# Mutating a nanobody against a DUF3173 protein

The target is a DUF3173 domain-containing protein from Bacillota.

Target sequence: MSVTICKDDLIEMGYKKYQAISLIRQAKAIMVHQKGCPYYNNKRLGRVPREVVEEILGVSFELEMSGINE

Starting nanobody, numbered sequentially along the chain: QVQLVESGGGLVQPGGSLRLSCAASGFNFEDYIMNWVRQPPGKGLEWVSGILFDGSHTTYADSVEGRFTIIRDNDKKMVYLQMTSLKTEDTAVYYCARYGDSDDGGIFLHEGQGTQVTVSS

Structure prediction before any mutation:
């Protein structure tokens, strides 16, 4: 499972195009302003930490894509 | 043109309540996560609360959790912040915002002129 996520991943999960864009933008803002990571102050950067997107949505993707077999 | 217009601020006593409103126009409101941020006197911007597209998930800064409630109305293009149990530390200019890139390529909060909340005896 990728530790990063892009808008195309979110669209494939069923989000509308602008919702996916908004999630990526919100995640970048969190990385810059709340987590102190100015690398994400970049319009061209298309991938963000998946964990941050999970925080925004209030869900976890780990169980859906897990390599953990039971 | 994107516009965010905050209102509802004022002077209240500690322990009091206020409801802030934000009227949004010029963009497809229901496709955006909406936030409240605030700027206390002499300090930088501080994130307060966020609300998902359909209102199904809300988040709060630790300092306001349990006291503040963010609500959105996508039909009216409105965001609200219901504030209760106000403290002097909540004194700030409050802004309605979208987190996201500016058209200039930077990450930037998109904000209006703000509304002043003053909590004082």
């Amino acid at each position: 499972m990728s530790v990063t996520i892009c808008k195309d991943d979110l669209i494939e999960m069923g989000y509308k195009k602008y919702q996916a864009i908004s999630l990526i933008r919100q995640a970048k803002a969190i990385m810059v302003h709340q987590k102190g990571c100015p690398y994400y102050n970049n319009k061209r950067l298309g991938r963000v930490p998946r964990e941050v997107v999970e925080e925004i949505l209030g869900v976890s993707f780990e169980l859906e894509m897990s390599g953990i077999n039971e | 043109q994107v516009q965010l217009v905050e209102s509802g601020g004022g002077l209240v006593q500690p322990g009091g309540s206020l409801r802030l409103s934000c009227a949004a126009s010029g963009f497809n409101f229901e496709d955006y996560i909406m936030n409240w941020v605030r700027q206390p006197p002499g300090k930088g911007l501080e994130w307060v609360s966020g609300i998902l597209f359909d209102g199904s998930h809300t988040t709060y800064a630790d300092s306001v959790e349990g006291r503040f409630t963010i609500i959105r109305d996508n039909d009216k293009k409105m965001v609200y912040l219901q504030m209760t149990s106000l403290k002097t530390e909540d004194t700030a200019v409050y802004y309605c915002a979208r987190y996201g890139d500016s058209d200039d390529g930077g990450i930037f909060l998109h904000e209006g002129q703000g509304t002043q909340v003053t909590v004082s005896s």

All structures and binding outcomes here are a model's predictions, not measurements.

## 1. D31V

What happens when D31, in the nanobody's first binding loop (CDR1), becomes valine?

Predicted binding is essentially unchanged, so the starting design remains the parent, the best design so far. D31 forms a salt bridge with target K16. Valine gives that up but still rests against target Y18 and keeps a backbone hydrogen bond to target S22. Nanobody D101 and S102 gain backbone hydrogen bonds to target R25, which may offset the loss.

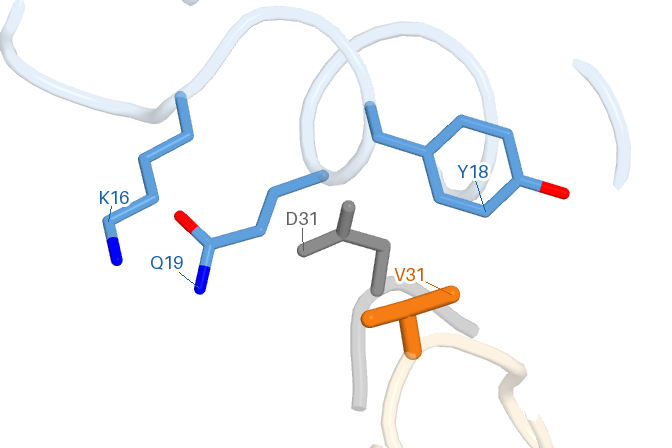
D31V, with the old side chain in gray, the new one in orange, and target K16, Y18 and Q19 in blue. These views use one predicted model apiece and draw its polar contacts as dashes; the text goes by what most predictions agree on, which may be fewer bonds.

## 2. F53R

How does the design respond to arginine in place of F53, in CDR2?

The mutation is predicted to weaken binding greatly, and F53 stays. Its ring lies against target Q19, S22 and L23, whereas the arginine variant cannot be placed on the target with confidence. A charged group may be a poor match for the surface around L23, but the uncertain structure leaves that open.

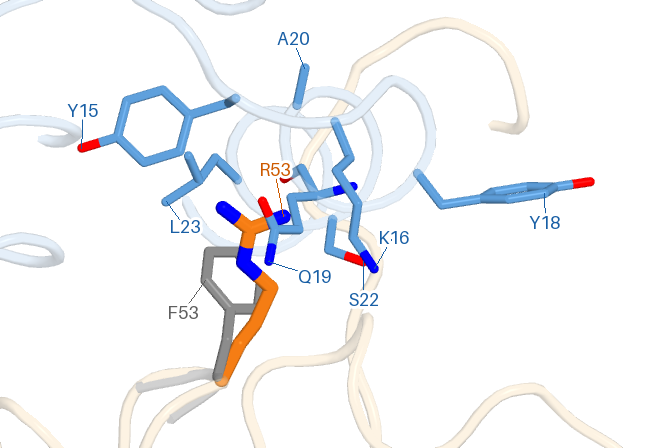
F53R, with the variant laid onto the parent's pose, beside target Y15, K16, Y18, Q19, A20, S22 and L23.

## 3. F108K

What follows from exchanging F108, in CDR3, for lysine?

Predicted binding is greatly improved, and the F108K design becomes the parent. Neither side chain touches the target consistently, so direct contacts do not explain the gain.

Elsewhere, nanobody D31 now meets target Q19, and nanobody F53 reaches target Y15. The backbone hydrogen bond to target S22 passes from nanobody D31 to I33, while nanobody I107 stops packing against target N41. Replacing a hydrophobic ring with a charged chain may alter how CDR3 sits, and with it the fit of the other loops.

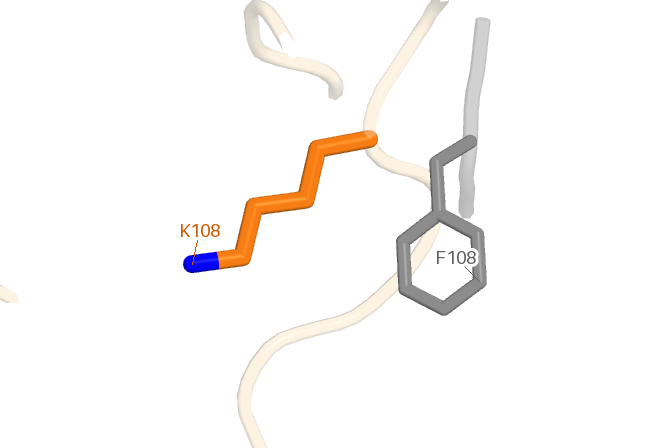
F108K, with no target residue near enough to be drawn.

## 4. G105H

What does histidine do in place of G105, in CDR3?

It is predicted to diminish binding and is not kept. The backbone of G105 hydrogen-bonds to the backbone of K43, in a target loop. Histidine loses that bond and only grazes target N41, N42 and K43, while nanobody D101 also loses its packing against K43. The close approach may depend on glycine's small size or flexibility.

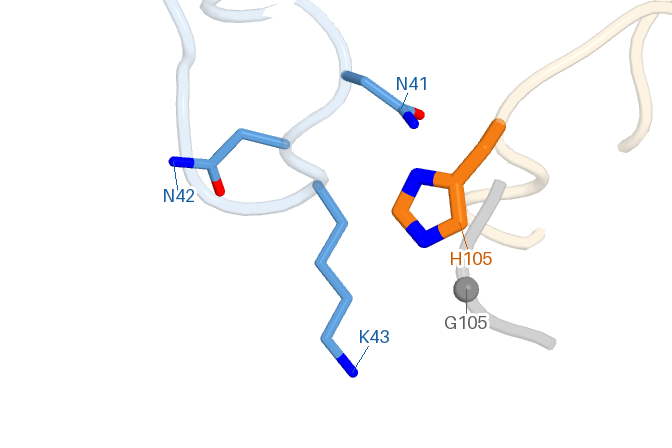
G105H, with the parent laid onto the new pose, near target N41, N42 and K43.

## 5. F53I

How does isoleucine, hydrophobic but not aromatic, compare with F53 in the nanobody?

By the model, this variant is far less likely to bind, so the parent stands. F53 now lies against target Y15, Q19 and L23, and with isoleucine no reliable binding arrangement emerges. Hydrophobicity alone seems insufficient, perhaps because a branched chain cannot cover the same surface as a flat ring.

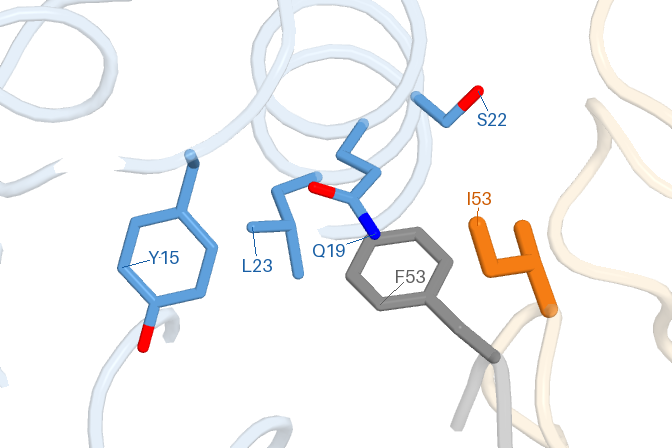
F53I beside target Y15, Q19, S22 and L23.

## 6. F53T

What is the effect of a small, polar threonine at the same position?

Predicted binding is reduced, and F53 is retained. In place of the ring's packing against target Y15, Q19 and L23, threonine makes only glancing contact with Q19. Nanobody D31 also loses its salt bridge to target K16 and its packing against Q19, suggesting that the ring helps seat the neighboring loop.

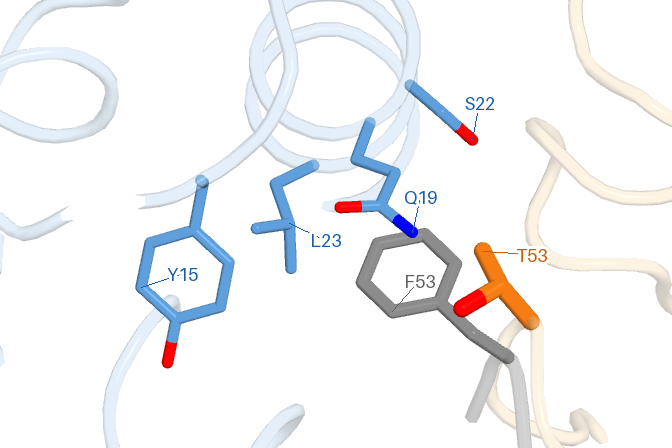
F53T with target Y15, Q19, S22 and L23.

## 7. G105I

What if nanobody G105 becomes isoleucine?

The predicted effect is negative, so glycine stays. Isoleucine leans against target K43 but loses the bond between the two backbones. Nanobody D101 loses its contacts with target R25 and K43, and nanobody I107 its backbone hydrogen bond to target N41. A new backbone hydrogen bond from nanobody G100 to R25 apparently does not compensate.

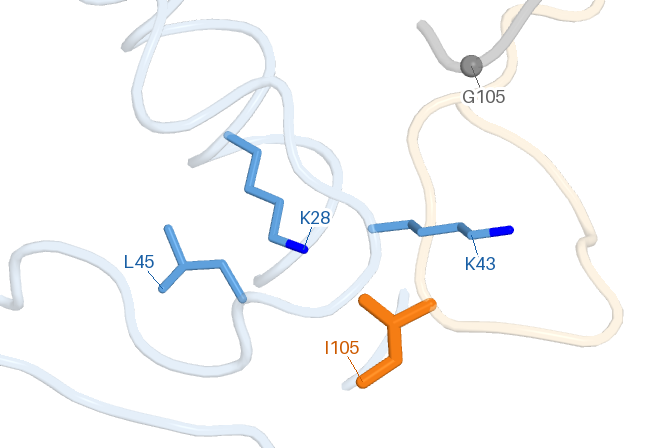
G105I, with the parent laid onto the new pose, near target K28, K43 and L45.

## 8. D101E

How does lengthening D101, in CDR3, to glutamate affect the design?

It is predicted to weaken binding and is set aside. D101 forms a salt bridge with target R25 and rests against target K43. Glutamate packs against and forms salt bridges with both, so the contacts alone do not account for the result. Holding a longer, more flexible chain in place may carry a cost.

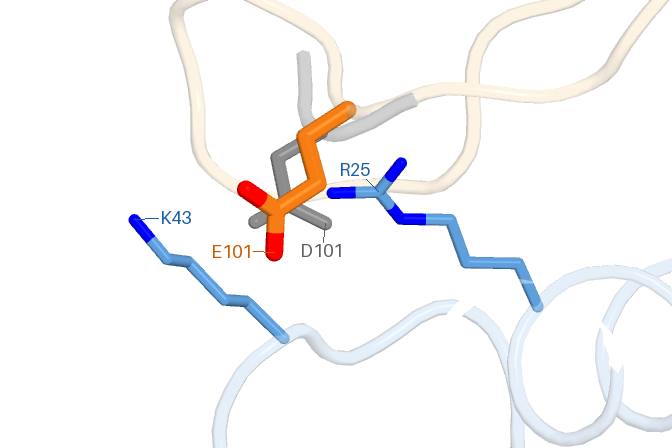
D101E beside target R25 and K43.

## 9. T59N

What comes of swapping T59, at the end of CDR2, for asparagine?

The predicted effect is about neutral, and the parent keeps T59. Threonine only brushes target E55, and asparagine is similarly loose against target E55 and I56. Both polar side chains appear to sit at the rim of the interface, where they contribute little.

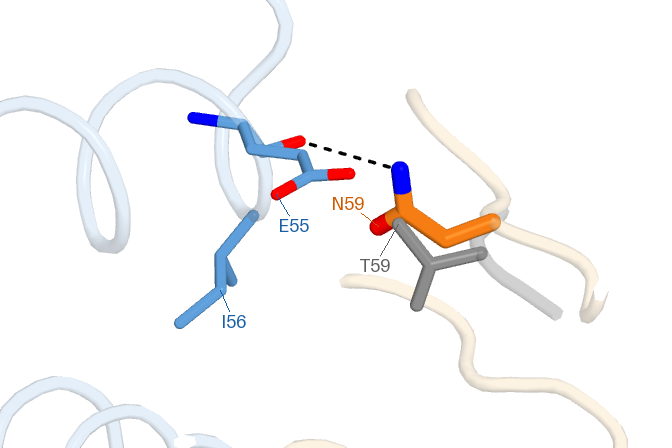
T59N near target E55 and I56.

## 10. G100K

What happens when G100, in CDR3, becomes lysine?

The mutation is predicted to strengthen binding, and it joins F108K in the parent. Like glycine, lysine makes only marginal contact with target R25. The new contact lies farther along the loop, where nanobody I107 settles against target K43. The benefit may therefore be indirect, perhaps from restricting the loop's backbone.

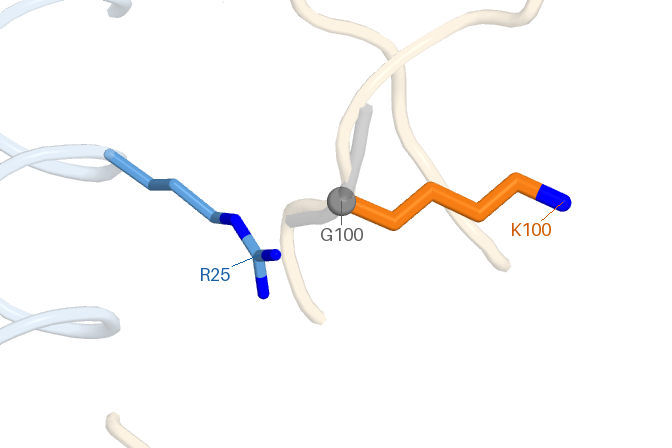
G100K near target R25.

## 11. L52H

How does histidine fare in place of L52, in CDR2?

Predicted binding is sharply reduced, and L52 stays. Both residues sit against target L57, and nanobody I33 even gains contact with target I56, so no lost contact explains the drop. A plausible cause is the cost of burying histidine's polar nitrogens against a hydrophobic patch that leucine matches well.

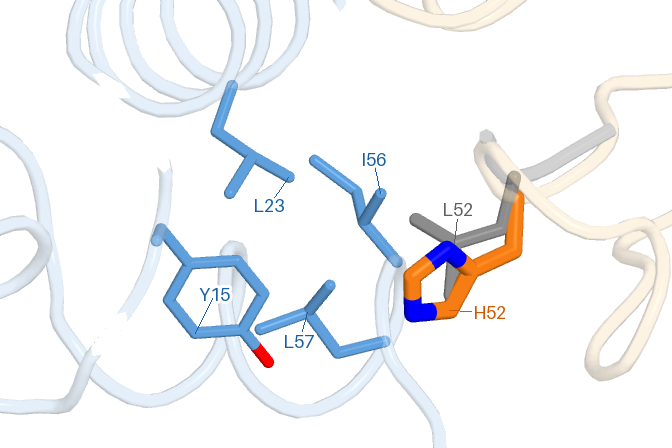
L52H among target Y15, L23, I56 and L57.

## 12. K100D

What does reversing the charge at nanobody position 100, from lysine to aspartate, do?

It leaves predicted binding about the same, and K100 remains. Aspartate forms a salt bridge with target R25, which lysine hardly reaches. Since opposite charges fare alike, the gain in step 10 probably owes more to replacing glycine than to adding a positive charge.

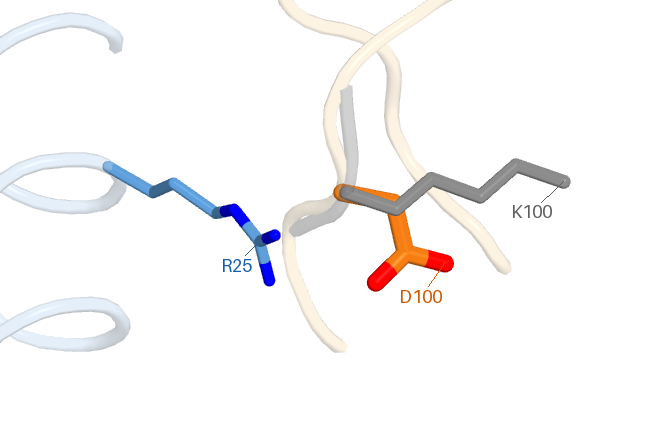
K100D beside target R25.

## 13. I33T

What if I33, in CDR1, becomes threonine?

The variant is less likely to bind, by the model, and is dropped. I33 fits against L23 and Q26 on a target helix. Threonine keeps the backbone hydrogen bond to target S22 and adds side-chain hydrogen bonds to S22 and Q26, but loses the packing. The new bonds may merely replace bonds to water, making them worth less than the buried nonpolar surface.

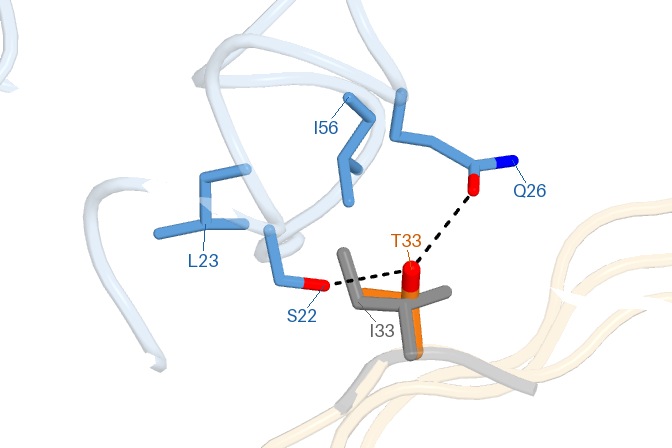
I33T with target S22, L23, Q26 and I56.

## 14. G105Q

How does a flexible, polar glutamine compare with G105 in the nanobody?

It is predicted to diminish binding, so the parent is unchanged. The backbone bond to target K43 disappears, and glutamine finds no lasting contact of its own. Nanobody I107 also loses its packing against K43, suggesting that this stretch of CDR3 shifts away from the target loop.

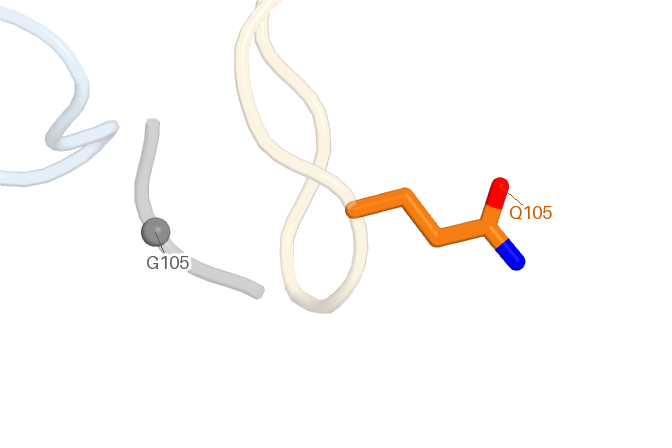
G105Q, with the parent laid onto the new pose and no target residue near enough to be drawn.

## 15. G105Y

What does a large aromatic tyrosine do at that position?

The predicted effect is negative, and G105 stays. Tyrosine keeps the backbone bond to target K43, adds a backbone hydrogen bond to target K28, and lies against target I24, K28, L45 and G46. Nanobody Y99 and I107 gain packing against target R25 and A29, respectively, but I107 loses its contacts with target N41 and K43.

Losing the K43 backbone bond therefore cannot explain every result at position 105. More likely, each of the side chains tried disturbs a loop shape that glycine allows.

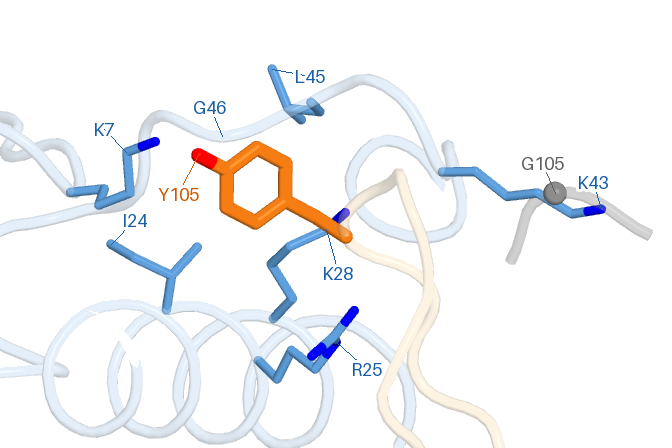
G105Y, with the parent laid onto the new pose, among target K7, I24, R25, K28, K43, L45 and G46.

## 16. D101E

How does D101E behave now that its neighbor in the nanobody is K100?

Predicted binding is again reduced, and D101 is kept. This time both acids form a salt bridge with target R25 and rest against target K43, so the contacts offer no explanation. The same outcome in two parents suggests that the shorter chain suits the local geometry better.

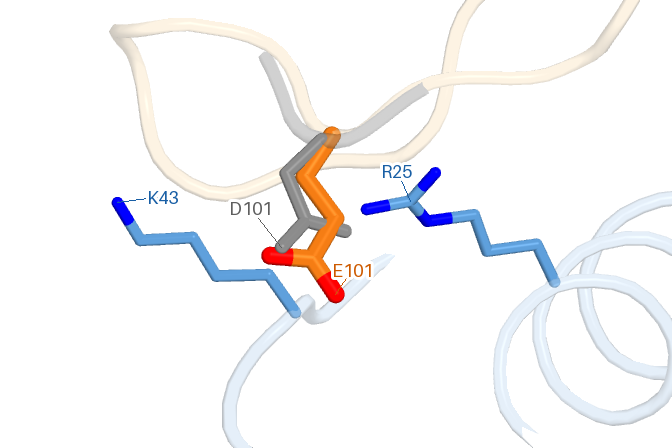
D101E with target R25 and K43.

## 17. Y32E

What results from replacing Y32, in CDR1, with glutamate?

The mutation is predicted to boost binding and is carried forward. Tyrosine only skims target Y18, S22 and R25, whereas glutamate both packs against Y18 and hydrogen-bonds to it. Nanobody D31 also gains a hydrogen bond to target Q19. The slimmer side chain, a good hydrogen-bond acceptor, may let CDR1 sit more snugly on the helix.

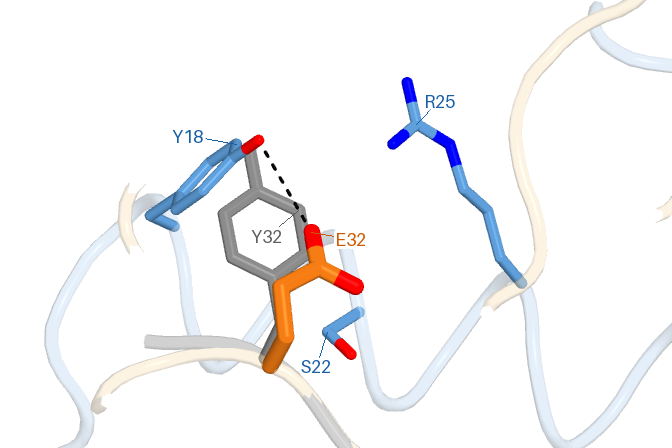
Y32E beside target Y18, S22 and R25.

## The final design and what the target wants

The best design carries Y32E, G100K and F108K. It is predicted to bind far better than the starting nanobody, and its interface is modelled with confidence.

Final sequence: QVQLVESGGGLVQPGGSLRLSCAASGFNFEDEIMNWVRQPPGKGLEWVSGILFDGSHTTYADSVEGRFTIIRDNDKKMVYLQMTSLKTEDTAVYYCARYKDSDDGGIKLHEGQGTQVTVSS

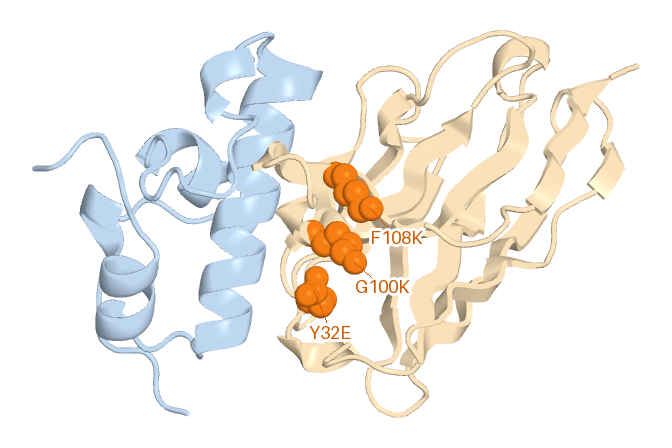
The final complex, with the target in pale blue, the nanobody in pale orange, and the side chains from Y32E, G100K and F108K as orange spheres.

The predictions favor a hydrophobic core on the nanobody: an aromatic ring at 53 against target Y15, Q19 and L23, leucine at 52 against target L57, and isoleucine at 33 against target L23 and Q26. Beside this core, they favor glutamate at 32 to engage target Y18, while position 31 accepts either aspartate or valine. Nanobody N28, N35, W47, H57, Y99 and I107 also contact the target, but their preferences are untested.

In CDR3, the model prefers a short acid at 101 for target R25 and glycine at 105 against the backbone of target K43. Positions with little direct contact matter too: lysine is strongly favored over phenylalanine at 108, and lysine is favored over glycine at 100, where aspartate does about as well.

The predictions argue against removing the ring at 53, putting polar residues at 33 or 52, lengthening the acid at 101, or adding a side chain at 105, even when the change brings extra hydrogen bonds, salt bridges or packing.